The target was the flavin-binding protein dodecin.

Target sequence: MSDHVYKQIELTGSSTQSIQHAIENAIEKASRTLRNLHWFEVTDTRGHIESGKVIHWQVSLKVGLRIED

Starting nanobody binder, numbered sequentially along the chain: QVQLQESGGGLVAAGGSLRLSCAASGNTFNIKTTGWYRQAPGKERELVASILSIGFTWYADSVKGRFTISRDNAKNTVYLAMASLKPEDTAVYYCAANSRTLRIPFDRDEDFWDYWGQGTQVTVSS

The two are predicted to dock like this:
């Protein structure tokens, strides 16, 4: 059993391409300055519509950062 | 409850392909996350691929480009297509599922997965 403690942050990733890219963009950018990213959880997905088309995807995430001892 | 059954393992020559299946039965409506783990003799289990019910997929670096995870909701089955197999891919492969969250655990968290299959052996001969 693991008794780890996690600090959580919330992110919204975005992409003109897909939900996949929206999530990946958010995690990649967060990892540039934050350490010990251990998990994420999708909390919401959204699309922006313009002229009858989905032009933009947004995905909200909770991300767990493990606190080191 | 949910029962998971793996199939499709076997002996294959290096460079070959296999497709593993993870069939789910029971109350499968709420499955949010499915993952494939593997365990070689004397090693810890490692997560090799995951799929969220919203379609997001993730792969370990060691299998990226060679393995593909996919889902068939009509059959309640998740597949792991394995190509360009190497002797180091030899392991027992397990599927696991979570019904609570759209989450991918990258550390060992034995409480994350609600259900586990029994495993299927993949052996890659050189």

Every structure and binding effect described here was predicted by computation, not measured.

## Mutant 1

The binder received p.Phe56Arg/p.Phe106Leu/p.Asp107Phe. In CDR2, Phe56 had rested against target Gln20, Ile23 and Phe40, spanning a helix and a strand. In CDR3, Phe106 had covered the target strand at His38, Trp39 and Phe40, while Asp107 only grazed the target. With these changes, the binder was predicted to bind less tightly than its parent, the best design so far. No reliable pose emerged, possibly because aromatic cover was stripped from a largely hydrophobic surface.

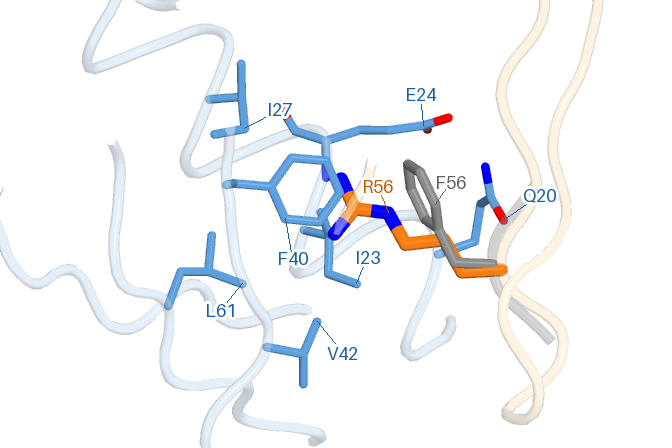
p.Phe56Arg overlaid on the parent's pose near target Gln20, Ile23 and Phe40, with the old side chain gray, the new one orange and target residues blue. Here and below, any dashes link polar atoms that lie close in one sampled model; the text follows the consensus of the predictions, so the two can differ.

## Mutant 2

p.Arg103His/p.Pro105Arg/p.Phe106Met altered CDR3, where Arg103 had lain against target Trp39 and Glu41, Pro105 had no steady contact, and Phe106 had covered His38 to Phe40. The predicted binding verdict was roughly steady, and the parent stayed. His103 kept only Trp39, but Arg105 also met that ring and hydrogen-bonded to target Tyr6. Met106 touched Phe40 and bonded backbone to backbone with His38. Gains may have offset losses.

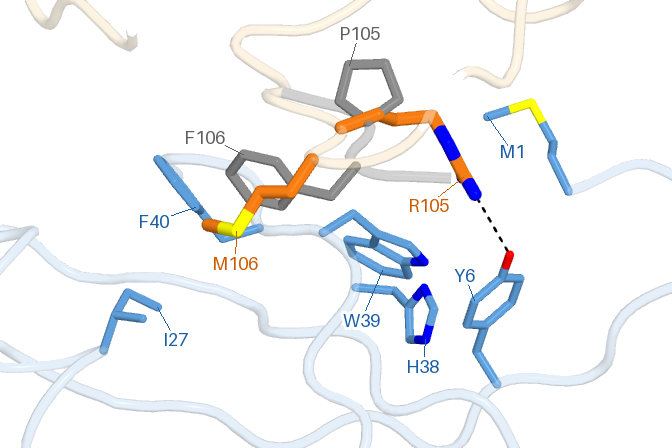
p.Phe106Met and p.Pro105Arg beside target Tyr6, His38, Trp39 and Phe40.

## Mutant 3

p.Phe56Asn/p.Ile104Met/p.Phe106Val replaced binder residues that all touched target Phe40, with Ile104 also hydrogen-bonding to its backbone. Engagement with the target was expected to be impaired. The mutant could not be placed reliably, perhaps because Asn and Val were too small to replace the rings.

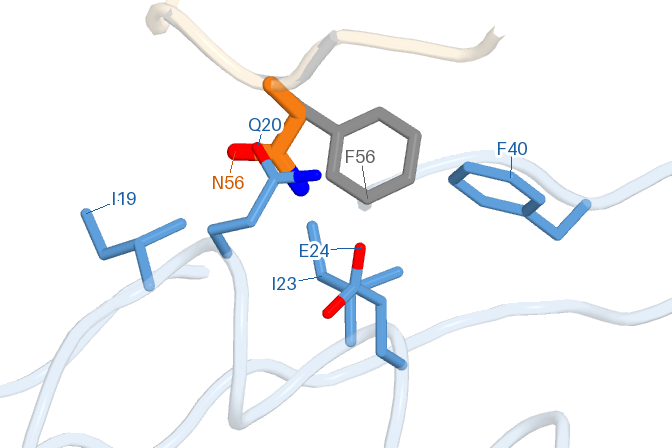
p.Phe56Asn overlaid on the parent's pose near target Gln20, Ile23 and Phe40.

## Mutant 4

p.Phe56Thr/p.Arg103Asn/p.Phe106Leu removed both binder rings around target Phe40 and the arginine beside Trp39 and Glu41. The modelled binder appeared to bind less tightly. Its position was uncertain; shorter side chains plausibly left gaps, though no single change could be blamed.

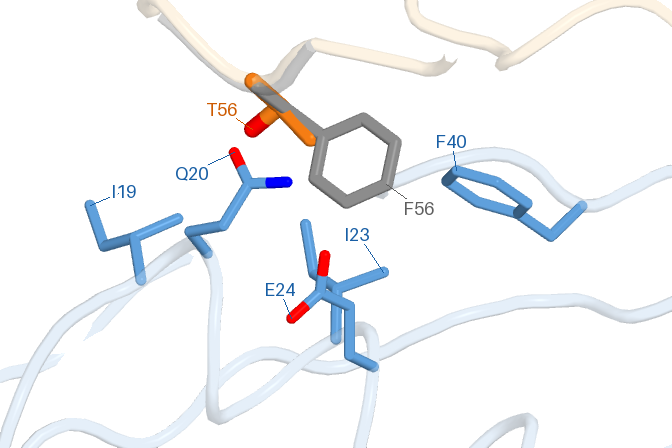
p.Phe56Thr overlaid on the parent's pose near target Gln20, Ile23 and Phe40.

## Mutant 5

In p.Gly55Phe/p.Arg103Tyr/p.Phe106Asn, the binder's Gly55 had just brushed target Gln20, while Arg103 and Phe106 had lined the strand from His38 to Glu41. Predicted binding worsened. No dependable complex formed in the model. Crowding at 55 or a small polar residue at 106 could have been responsible.

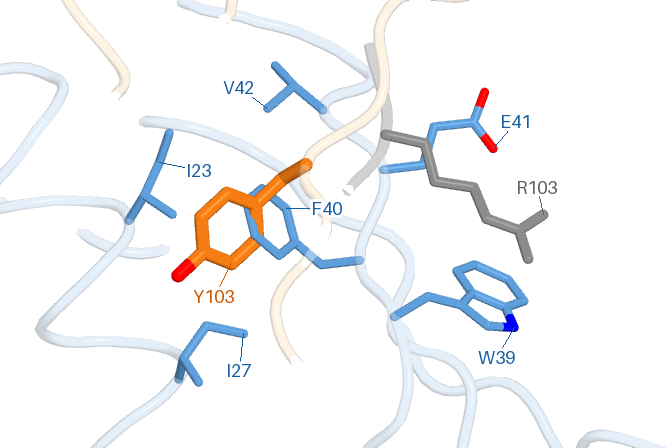
p.Arg103Tyr overlaid on the parent's pose near target Trp39, Phe40 and Glu41.

## Mutant 6

p.Thr101Ser took a methyl group from a CDR3 residue touching target Glu41. Engagement was predicted to be largely preserved, and the parent was retained. Ser101 still met Glu41, suggesting the methyl contributed little.

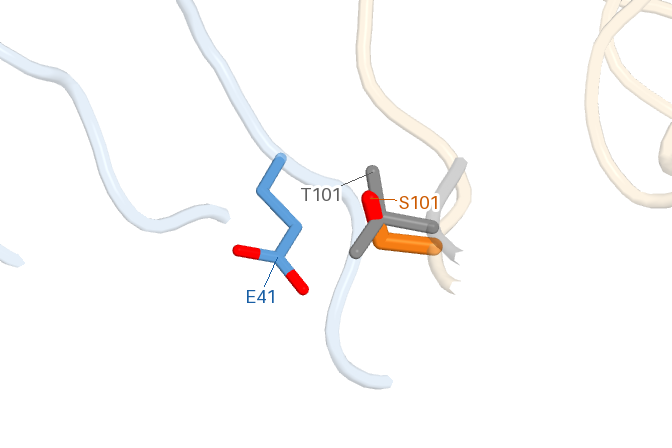
p.Thr101Ser beside target Glu41.

## Mutant 7

p.Thr33Val/p.Ser99Thr/p.Pro105Phe changed one CDR1 and two CDR3 residues, none in steady contact with the target. The binder was predicted to bind more tightly and became the parent. Phe105 settled against target Trp39, and binder Arg103 gained a salt bridge to Glu41. Val33 and Thr99 made no lasting contact. The aromatic pairing was a plausible cause, though this mutant did not isolate it.

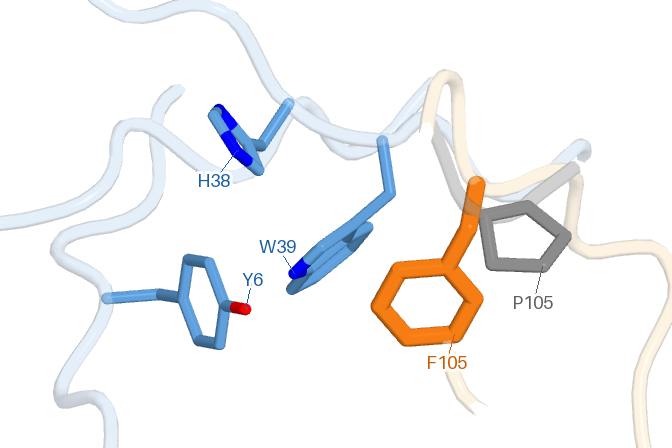
p.Pro105Phe beside target Tyr6, His38 and Trp39.

## Mutant 8

p.Arg103Ile replaced the binder arginine that lay along target Trp39 and paired with Glu41. The computed verdict was much worse binding. No trustworthy pose remained. Branched, uncharged Ile probably could neither lie flat on the ring nor complement the acid. The flat, polar His tolerated in mutant 2 may have been a closer substitute.

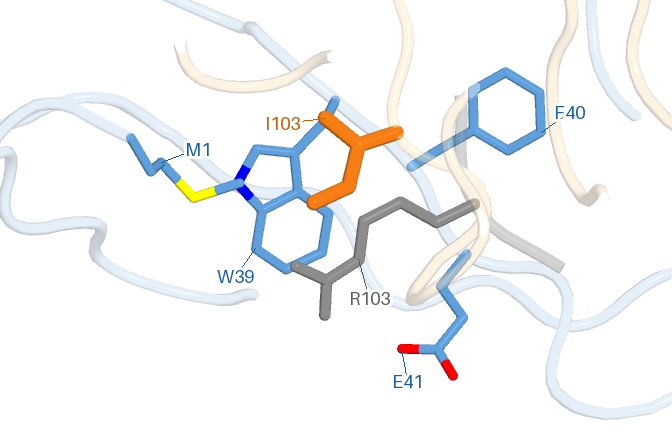
p.Arg103Ile beside target Trp39 and Glu41.

## Mutant 9

The binder took on p.Phe56Trp/p.Leu102Arg/p.Arg103Pro. Phe56 had touched target Gln20, Ile23, Glu24 and Phe40; Leu102 had held Val42 through side-chain contact and a backbone hydrogen bond; Arg103 had engaged Trp39 and Glu41. Engagement was expected to be severely impaired. The model found no convincing placement. Proline removed the salt-bridging group and may have distorted the backbone pairing, but the other changes were also suspect.

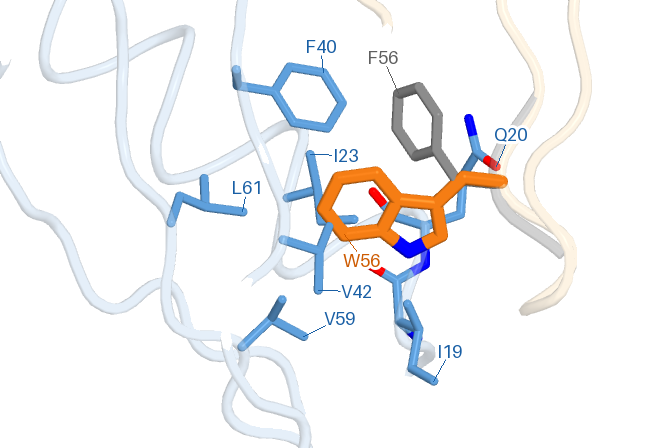
p.Phe56Trp overlaid on the parent's pose near target Gln20, Ile23 and Phe40.

## Mutant 10

p.Arg103Leu/p.Phe105Tyr/p.Asp107Leu altered the binder's Arg103 and Phe105, both against target Trp39, and Asp107, which in this parent hydrogen-bonded to His38. Arg103 and Asp107 also formed salt bridges to target Glu41 and Arg66, respectively. The mutant was predicted to bind far less tightly. Its pose was unresolved, and the lost charge pairing was a likely reason.

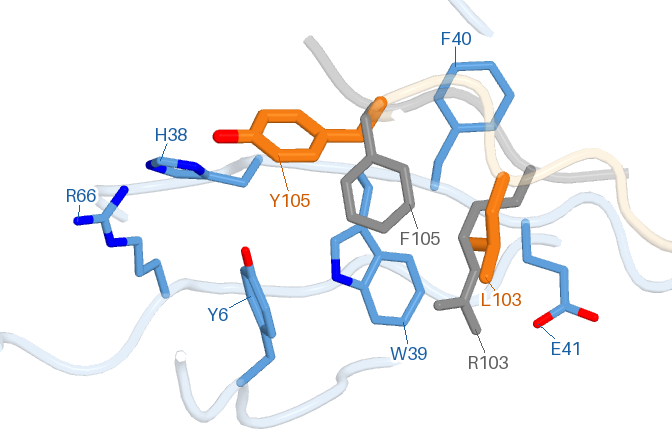
p.Arg103Leu and p.Phe105Tyr beside target His38, Trp39, Glu41 and Arg66.

## Mutant 11

p.Phe105Pro restored the binder's original proline in place of the ring against target Trp39. Predicted binding worsened. The binder no longer had a reliable pose. Since Val33 and Thr99 were still present, this supported a contribution from Phe105 itself, probably through aromatic contact.

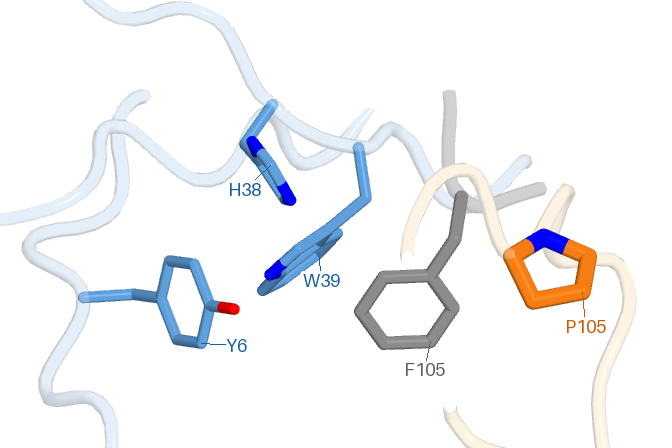
p.Phe105Pro beside target Tyr6, His38 and Trp39.

## Mutant 12

p.Arg108Gly removed a CDR3 side chain with no steady target contact. Engagement was predicted to be enhanced, and this became the parent. Gly108 also stayed clear of the target, but binder Phe106 now reached target Leu37. Glycine's flexibility may have let the loop settle more closely.

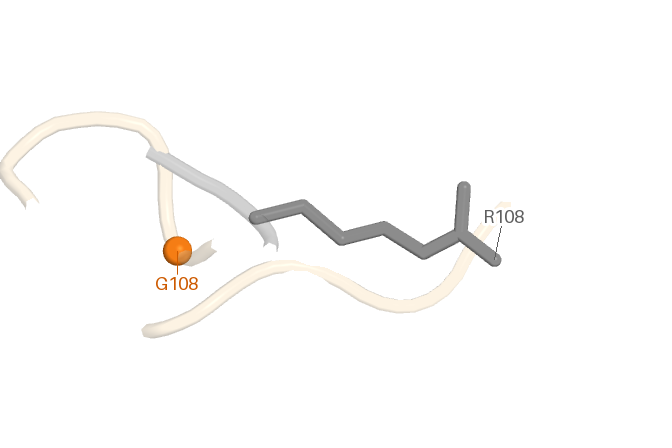
p.Arg108Gly, with no target residue near enough to be drawn.

## Mutant 13

p.Leu102Pro changed the binder residue that leaned on target Val42 and hydrogen-bonded to its backbone. The modelled binder appeared to bind much less tightly. It could not be positioned with confidence. Proline lacks an amide hydrogen and restricts the backbone, so it probably disrupted pairing with the target strand.

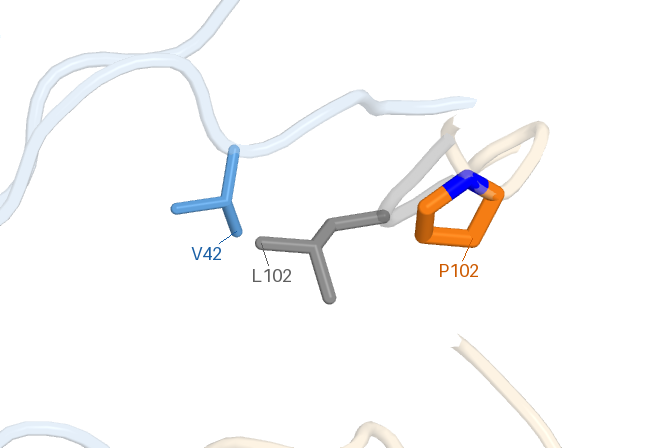
p.Leu102Pro overlaid on the parent's pose near target Val42.

## Mutant 14

p.Phe56Leu exchanged the binder ring lodged among target Gln20, Ile23, Glu24 and Phe40 for a smaller aliphatic group. The predicted verdict was sharply worsened binding. No credible pose was found, suggesting that hydrophobicity alone could not replace the ring's size and flatness.

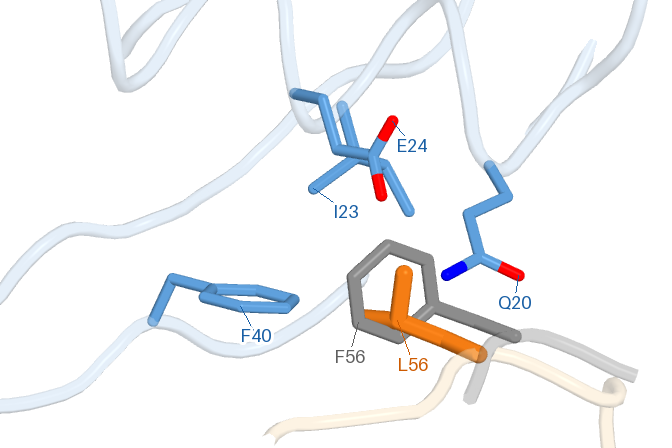
p.Phe56Leu beside target Gln20, Ile23, Glu24 and Phe40.

## Mutant 15

In p.Leu52Ile/p.Thr101Arg/p.Ile104Met, the binder's Leu52 had skimmed target Phe40 and Val42, Thr101 had touched Glu41, and Ile104 had held Phe40. Engagement was expected to be greatly impaired. Yet Arg101 and Met104 kept their predecessors' contacts, and Ile52 still grazed Val42. Binder Ile54 gained target Ile19, while Phe106 lost Leu37. These modest shifts did not explain so large a drop.

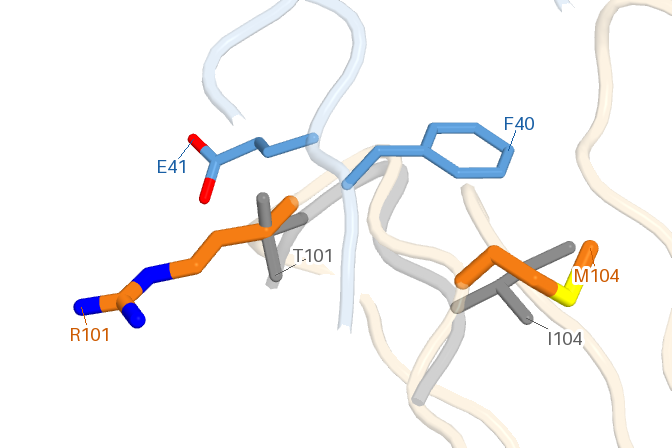
p.Ile104Met and p.Thr101Arg beside target Phe40 and Glu41.

## Mutant 16

p.Phe56Trp, now alone, enlarged the binder ring between the target helix and Phe40. The binder was predicted to bind far less tightly. Its placement became unreliable. Together with the leucine result, this suggested a site closely fitted to phenylalanine.

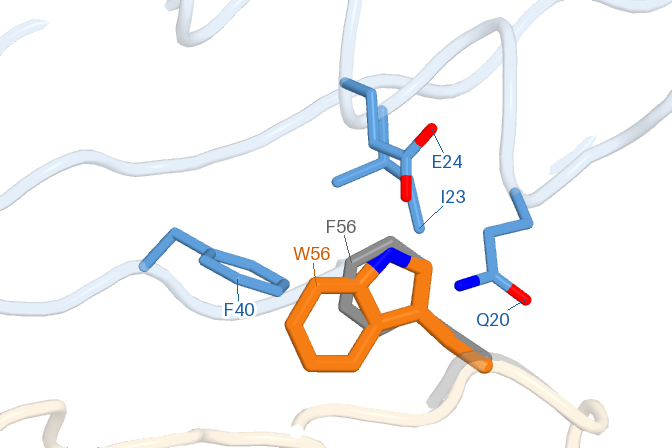
p.Phe56Trp beside target Gln20, Ile23, Glu24 and Phe40.

## Mutant 17

p.Asn30Ser/p.Arg100Lys/p.Thr101Ser changed the binder's Asn30 and Arg100, neither in steady contact, and Thr101 beside target Glu41. Predicted binding improved, making this the parent. Ser101 kept Glu41, while Ser30 and Lys100 formed no lasting contact. The contacts offered no explanation, and p.Thr101Ser alone had been neutral in an earlier parent.

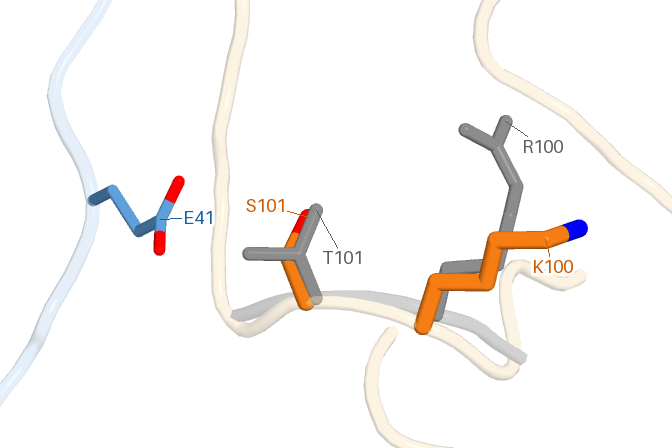
p.Thr101Ser and p.Arg100Lys with target Glu41.

## Mutant 18

p.Trp58Phe/p.Asp107Glu/p.Trp113Tyr replaced two binder tryptophans lacking steady contacts, plus Asp107, which by now only brushed target His38 and Arg66. Engagement was predicted to be enhanced, and the changes were kept. Glu107 merely grazed His38, and neither new ring engaged the target, so the contacts left the gain unexplained.

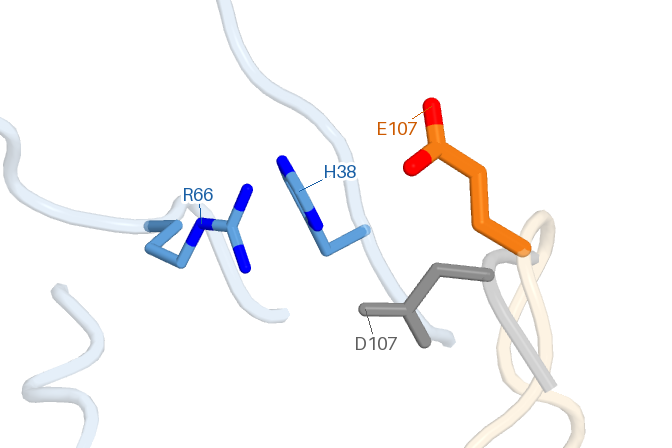
p.Asp107Glu with target His38 and Arg66.

## What the predictions favored

Mutant 18 was the best design, carrying the changes from mutants 7, 12 and 17 as well as its own. It had a confidently modelled interface and was predicted to bind far better than the start.

Final sequence: QVQLQESGGGLVAAGGSLRLSCAASGNTFSIKVTGWYRQAPGKERELVASILSIGFTFYADSVKGRFTISRDNAKNTVYLAMASLKPEDTAVYYCAANTKSLRIFFEGDEDFYDYWGQGTQVTVSS

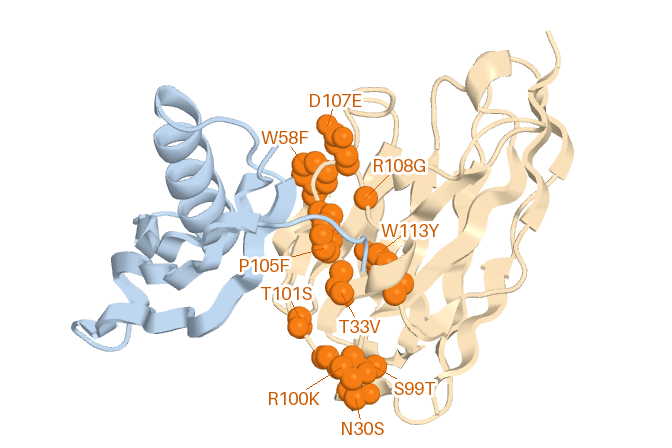
The final complex, with the target pale blue, the binder pale orange and side chains differing from the start as orange spheres.

The predictions favored a CDR3 running along the target strand, with binder Leu102, Ile104 and Phe106 bonded backbone to backbone with Val42, Phe40 and His38, respectively. Their hydrophobic side chains covered this surface, and Phe106 also reached Ile27 and Leu37. Target Trp39 suited an aromatic neighbor at 105 and the long, positive Arg103, which also paired with Glu41. In CDR2, phenylalanine was favored at 56, between the target helix and Phe40. It was supported by Leu52 on Phe40, Ile54 on Val42 and a hydrogen bond from the Thr57 backbone to Gln20.

Small hydroxyl residues sufficed at binder position 101, and glycine was favored at 108. The predictions argued against proline at 102 or 105, isoleucine at 103, and either leucine or tryptophan at 56. Leu, Val and Asn at 106 also fared poorly, though only alongside other changes.